A site made of strands and loops poses two chemical problems at once. The strands display hydrophobic side chains among charges of both signs, which a binder must cover without leaving a buried charge unpaired, while the loops offer backbone groups that need hydrogen-bond partners. Here the site belongs to a polymer-forming cytoskeletal protein from Gammaproteobacteria, and the binder is a 116-residue nanobody.

Target sequence: MSIMWSKNKGRADVQRFTGQTSLIASGAELVGDMNLKGAVQIDGTVRGALQAHEGLVRVSAGGRVDGEIRAPHVIIDGQVDGDIHAIERLELGAQARVKGNLHYGLIETAMGAQIEGRLCPMTEASPRPLELPASVETVD

Starting nanobody: QLQLVESGGGLVQAGGSMRLSCAASGTIRYNYVGWHRQAPGKQRELVAKIFLKKPTYDDSVKGRFTISRDNTKNTVYLQMNSLKVEDTAVYYCAASDIFAGQFTYWGQGTQVTVSS

Folding the sequences together gives this model.
Amino acid sequence: MSIMWSKNKGRADVQRFTGQTSLIASGAELVGDMNLKGAVQIDGTVRGALQAHEGLVRVSAGGRVDGEIRAPHVIIDGQVDGDIHAIERLELGAQARVKGNLHYGLIETAMGAQIEGRLCPMTEASPRPLELPASVETVD
Amino acid sequence: QLQLVESGGGLVQAGGSMRLSCAASGTIRYNYVGWHRQAPGKQRELVAKIFLKKPTYDDSVKGRFTISRDNTKNTVYLQMNSLKVEDTAVYYCAASDIFAGQFTYWGQGTQVTVSS
């Protein structure tokens, strides 16, 4: 087998090594909704909803999102005007500026982060711990 | 500057098992981390990589090798089972920046030798 994908060989190797990573470059502006599976980094401006189903959304210090963000993992170092739904983990850097409600599984904030809105833990209410009578207690 | 240090290599008989470790000098939670290998006279090839909780394997090691990570220790592991002589190589740990399109940090490599 000697068929070489000279142009596509490098792209295929890169995709296989880096997974599904997208970048909205500084100076770029995207208007509209985005649905992605992997990681996305926003260095520019996004106006619309941004969803990364099984991945990561990062808004860098120069980035701005006007709209909703939904992802398992969200890292904010820049500006967000809209609600954030970080199913597993939300990280806010020192330069983060967020206006909107923050829904999260876990949250970590650096000193200096600014939030205008509500902090809404997404953990479903755990069943109230039961104090089982001794006769019905299961082995733990 | 992220530094990666591999350990766990050595000599093992065919059919045996070995676990490689890659300790990072800082957090690798959101990096792509992978194991590559280079046999004598061959090109370096990706063996396995992991991002978040999703591993990817080269077909030659699928089912035999398992990559995993411990973010609290900034460490990535490669469990190698059912080793073959063909797995003999220097194994390198590598990581990419969160938005880089390629691996940019590399360890020094650890020799794995599988004897028949």

Every structure and every verdict on binding comes from prediction, not measurement. Numbering runs sequentially along each chain, following no antibody scheme, and residues are the binder's unless assigned to the target. Each mutant is made from, and compared with, the best design so far, called the incumbent.

The first mutant, Y30N, replaces a CDR1 tyrosine whose contacts are unknown, because the starting design cannot be placed reliably on the target. The replacement likely disfavors complex formation. The mutant's placement is also uncertain, so no contact explains the result.

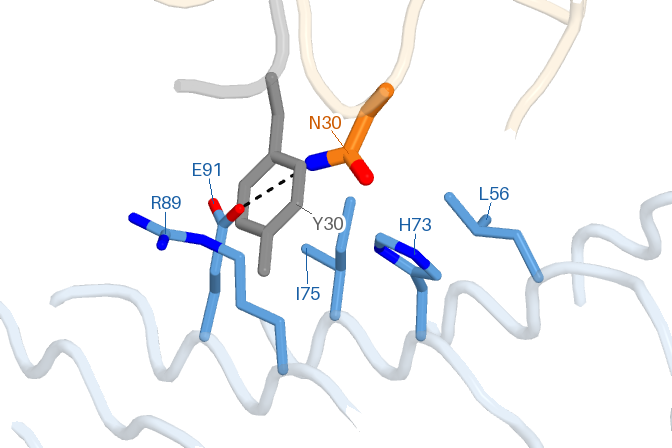
Y30N beside target L56, H73 and I75, with the old side chain gray, the new one orange and target residues blue. These views use one predicted model apiece and draw its polar contacts as dashes; the text follows the consensus of the predictions, so the two can differ.

Y32T+F99Y+G101V shrinks a CDR1 side chain and enlarges two CDR3 residues, again without known starting contacts. The model expects binding to fall. No dependable pose emerges, and the three effects cannot be separated.

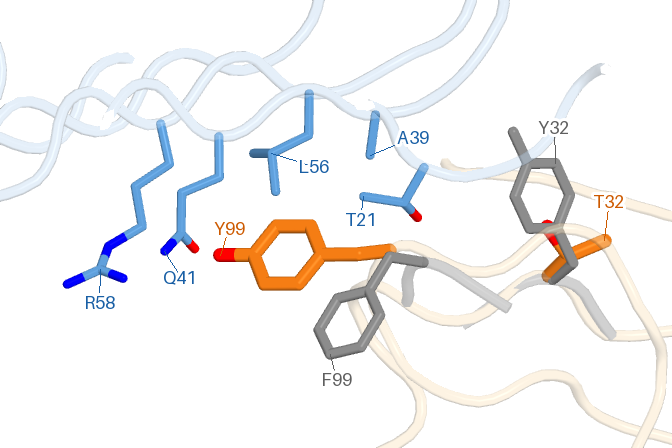
F99Y and Y32T, with the old binder laid onto the new pose, near target T21, A39, Q41, L56 and R58.

Y30A cuts the unplaced CDR1 tyrosine back to a methyl group. Against the incumbent, it is predicted to be worse. Its contacts remain unresolved, but the asparagine and alanine results together suggest that the aromatic side chain is useful here.

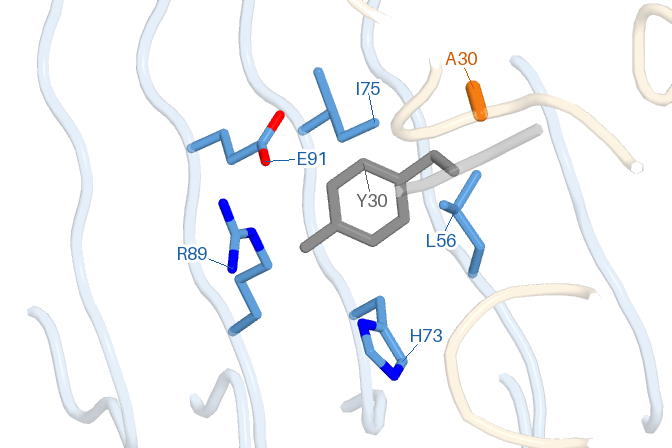
Y30A with target L56, H73, I75, R89 and E91.

Y32V exchanges another CDR1 tyrosine of unknown contacts for a small, branched hydrocarbon. It likely favors complex formation by a wide margin, and the mutant becomes the incumbent. The nanobody now takes a well-defined pose, with V32 against target F17. Valine plausibly fits beside this ring where tyrosine is too bulky.

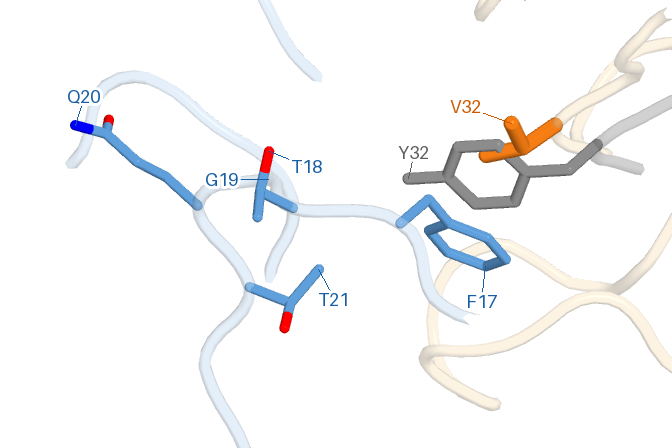
Y32V with the target segment from F17 to T21.

V32I+F99H+F103L alters that valine and two CDR3 phenylalanines. F99 lies across target T21, A39, V40, Q41, L56 and R58, while F103 rests on target Q15 and F17 and shares a backbone hydrogen bond with the former. The model expects binding to fall sharply. The pose becomes uncertain. A polar histidine may serve poorly in the broad patch under F99, although either other replacement could contribute.

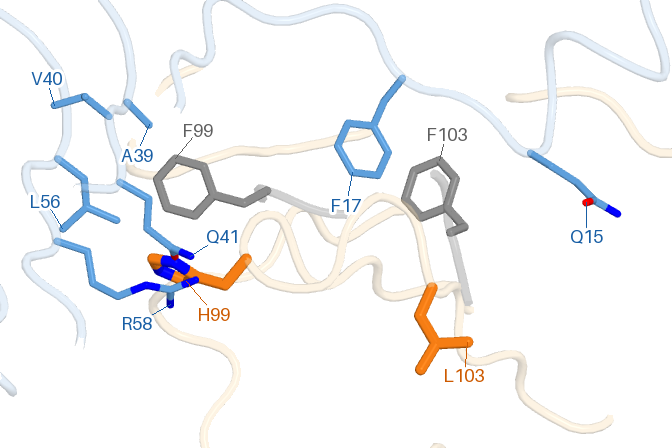
F99H and F103L, laid onto the earlier design's pose, with target Q15, F17, A39, L56 and R58.

F103Y adds a hydroxyl to the ring that meets target Q15 and F17. Mutant and incumbent are computed to be about equivalent, so the replacement is not retained. Tyrosine preserves both the packing and the backbone bond, which suggests that the hydroxyl is accommodated but adds little.

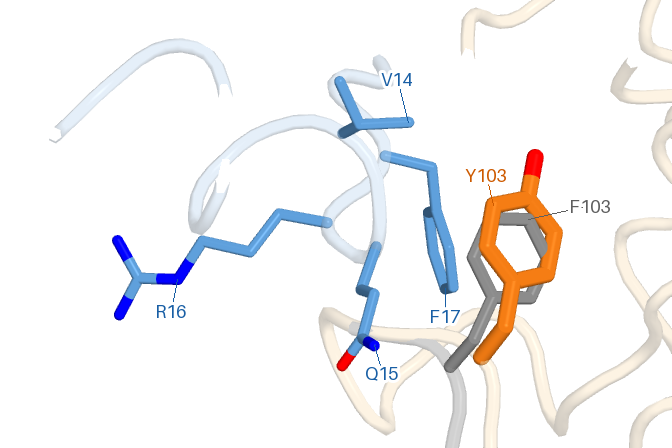
F103Y with target V14, Q15, R16 and F17.

D97R reverses the charge of a CDR3 aspartate that forms a salt bridge with target R58. It likely disfavors complex formation strongly. No reliable pose remains, probably because an attractive pair has given way to two bulky, mutually repelling arginines.

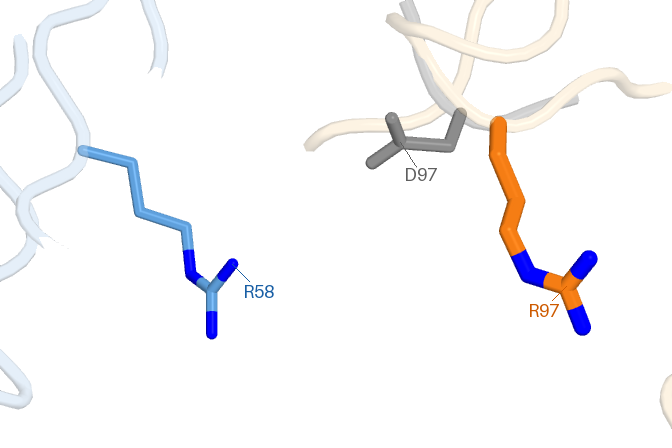
D97R with target R58.

V32W+K49H+Q102D changes three residues facing one target loop: V32 touches target F17, K49 in CDR2 hydrogen-bonds to the backbone of target T18, and Q102 in CDR3 lies against target R16. The model expects binding to fall steeply. W32 reaches target F17 and T18, H49 bonds to the backbone of target F17, and D102 has no steady partner. The pose shifts, breaking the D97 salt bridge and pulling I98 off target T21 and A39. Crowding by tryptophan would agree with the tyrosine result at position 32, but its effect is not isolated.

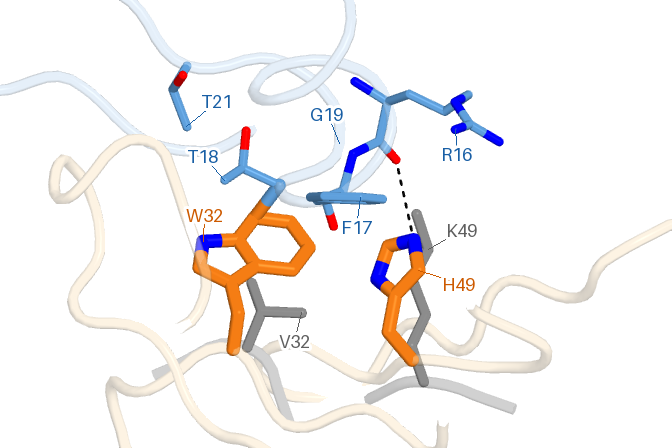
V32W and K49H with target R16, F17, T18, G19 and T21.

T56N+S96G+I98P combines a CDR2 position lacking any steady target contact with two in CDR3, where S96 touches target F17 and I98 touches target T21 and A39. The mutant is predicted to be better and becomes the incumbent, carrying all three replacements forward with Y32V. N56 still has no steady partner, G96 and P98 only graze the target, and framework R44 gains contact with target V14. The lighter local packing does not explain the gain. Glycine and proline may favor a suitable CDR3 shape, though no single replacement can be credited.

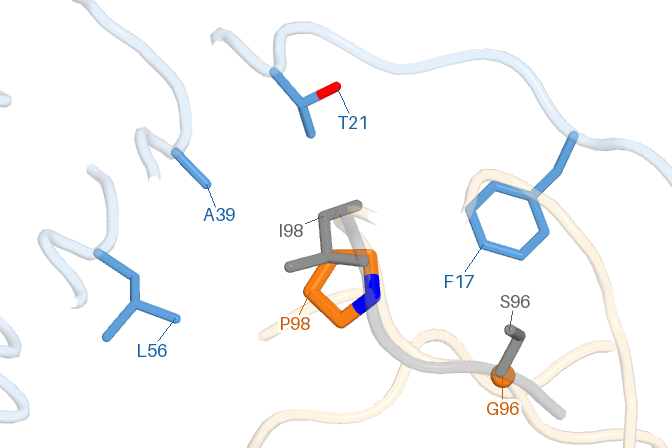
I98P and S96G with target F17, T21, A39 and L56.

Q102R+F103Y+T104S changes consecutive CDR3 residues. Q102 leans on target R16, F103 engages target Q15 and F17, and T104 makes no lasting contact. The combination likely leaves complex formation about unaffected, and the incumbent stays. R102 keeps its packing and adds a hydrogen bond to target Q15, Y103 retains the backbone bond, and S104 remains free. The extra bond may merely repay the cost of displacing water.

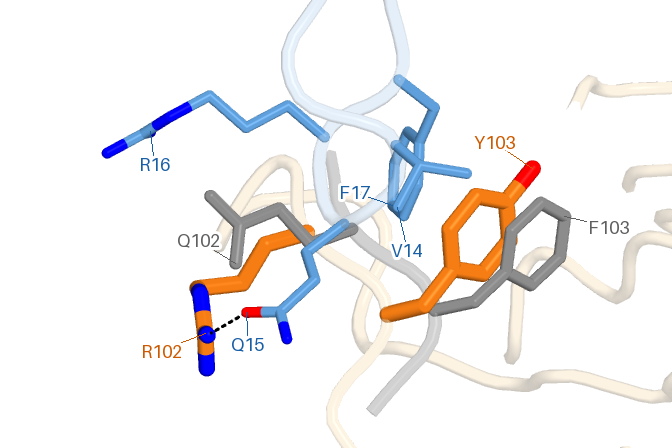
F103Y and Q102R with the target loop from V14 to F17.

D97E lengthens the salt-bridge partner of target R58 by one methylene. The model expects binding to fall. E97 loses the bridge and only brushes target F17. Negative charge alone therefore seems insufficient, with the carboxylate needing the position that aspartate gives it.

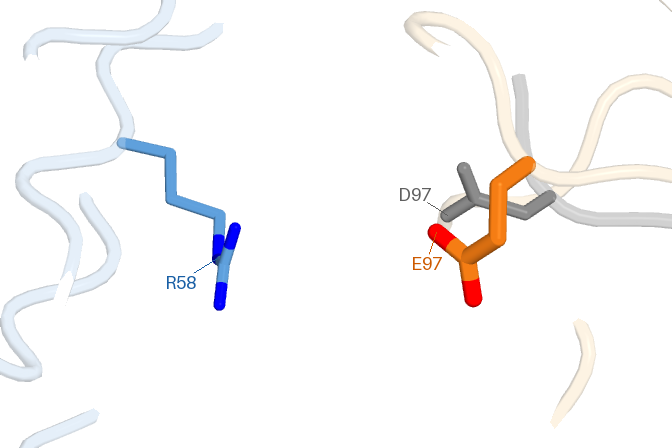
D97E with target R58.

F51Y adds a hydroxyl to a CDR2 ring seated on target A39 and L56. Relative to the incumbent, it is predicted to be far worse. The mutant cannot be placed with confidence. Unlike position 103, this hydrophobic spot may offer a hydroxyl neither room nor a partner.

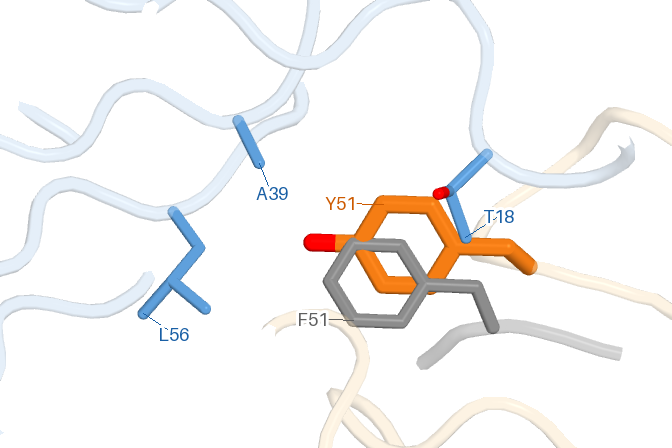
F51Y with target T18, A39 and L56.

R29Q+F51V+F103Q neutralizes a CDR1 arginine lying against the like-charged target R89, and removes both the ring on target A39 and L56 and the ring on target F17. It likely disfavors complex formation severely. No trustworthy pose survives. Lost aromatic packing is a reasonable explanation, although the three effects are confounded.

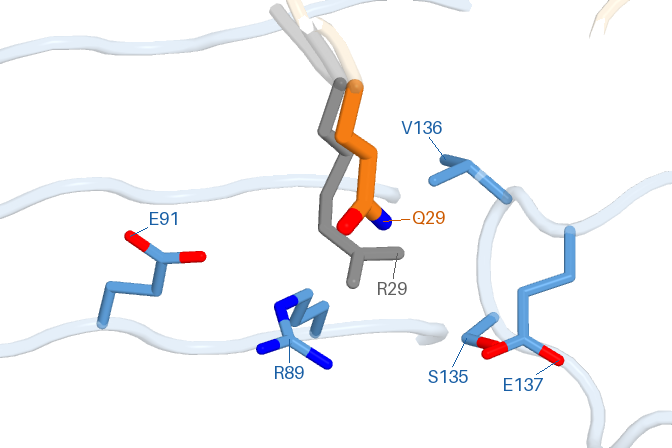
R29Q, laid onto the earlier design's pose, with target R89, E91 and E137.

R29Q+K54H+Q102A alters the same neighbor of target R89, a CDR2 lysine salt-bridged to target E54, and the glutamine on target R16. The model expects binding to fall. H54 trades the bridge for a hydrogen bond to the backbone of target E54, while Q29 and A102 make only glancing contacts. Any relief of repulsion at position 29 appears to be outweighed by lost packing and charge pairing.

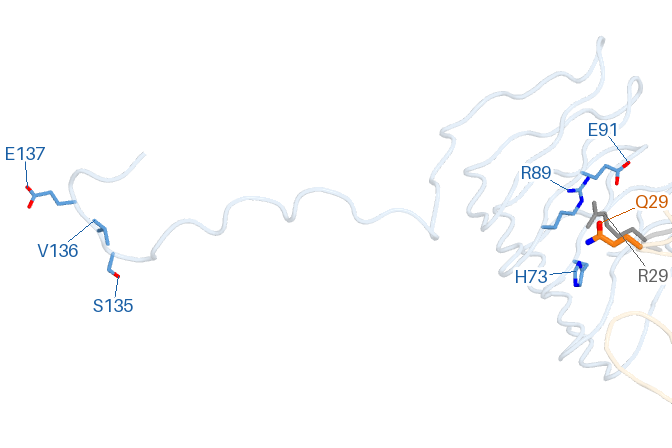
R29Q with target H73, R89, E91 and E137.

D97F puts an uncharged ring in place of the carboxylate paired with target R58. The computed result is far worse than the incumbent. The pose is no longer well defined. All three replacements at this position are consistent with a need for a short, acidic side chain.

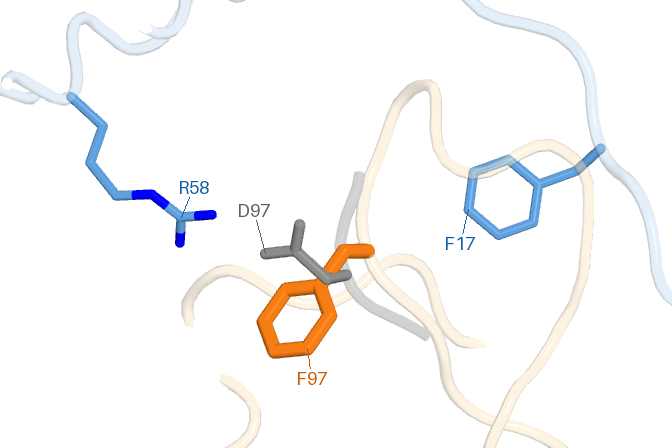
D97F, laid onto the earlier design's pose, with target F17 and R58.

R29Y+Y30P+K49Y replaces the arginine beside target R89, the lysine bonded to the backbone of target T18, and Y30, which in the incumbent covers target L56, H73 and I75 and hydrogen-bonds to that histidine. The combination likely disfavors complex formation greatly. Y29 takes over bonding to target H73, P30 keeps contact with target L56 and I75, and Y49 rests on target F17 without the lysine's bond. The pose shifts, and G101 loses its backbone bond to target F17, while R44 and Q102 leave target V14 and R16. New contacts on the strands apparently cannot offset this disruption along the target loop.

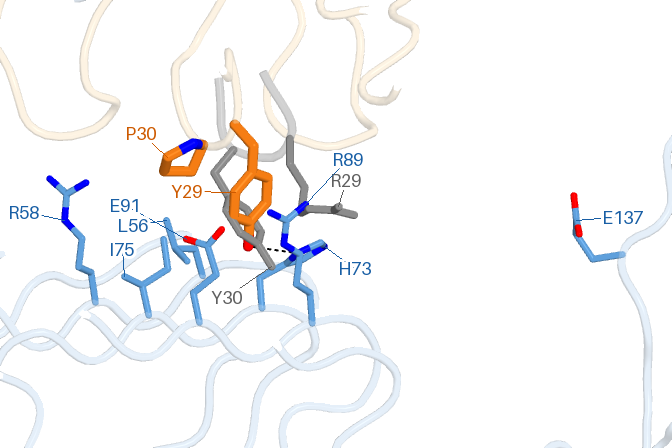
R29Y and Y30P with target L56, H73, I75, R89 and E91.

L52Y enlarges a CDR2 leucine that sits against target G55 and H73. Compared with the incumbent, it is predicted to be far worse. Y52 hydrogen-bonds to target H73 and E88 but leaves target G55, and R44 loses target V14. Leucine may fit more closely, though these changes do not fully explain so large a decline.

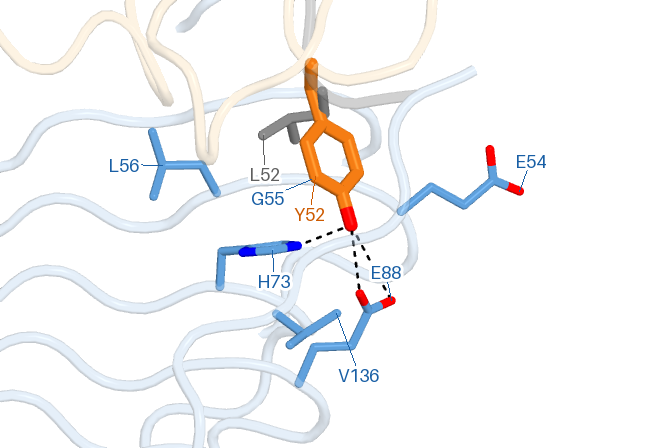
L52Y with target G55, H73 and E88.

The best design overall is Y32V+T56N+S96G+I98P, which has a confidently modelled interface and is predicted to bind far better than the start.

Its sequence: QLQLVESGGGLVQAGGSMRLSCAASGTIRYNVVGWHRQAPGKQRELVAKIFLKKPNYDDSVKGRFTISRDNTKNTVYLQMNSLKVEDTAVYYCAAGDPFAGQFTYWGQGTQVTVSS

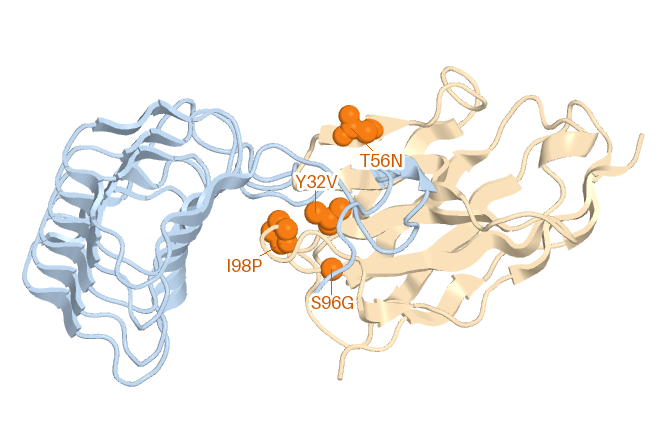
The whole final complex, with the target pale blue, the binder pale orange and side chains that differ from the start as orange spheres.

Against this target, the predictions favor a binder that covers the strands with aromatic side chains, namely Y30, F51 and F99, with leucine at 52 alongside. They favor a compact valine at 32 beside target F17, and specifically aspartate at 97 opposite target R58. In the best model, K53 and K54 add salt bridges to target E88 and E54, while K49 and the backbones of G101 and F103 hold the backbone of the target loop from Q15 to T18. Position 103 accepts phenylalanine or tyrosine, and G96 and P98 are supported only as a set with N56.

The predictions argue against large rings at 32, small residues at 30, tyrosine at 51 or 52, and changes of length or charge at 97. They also give little reason to pursue extra hydrogen bonds at the expense of existing packing or salt bridges.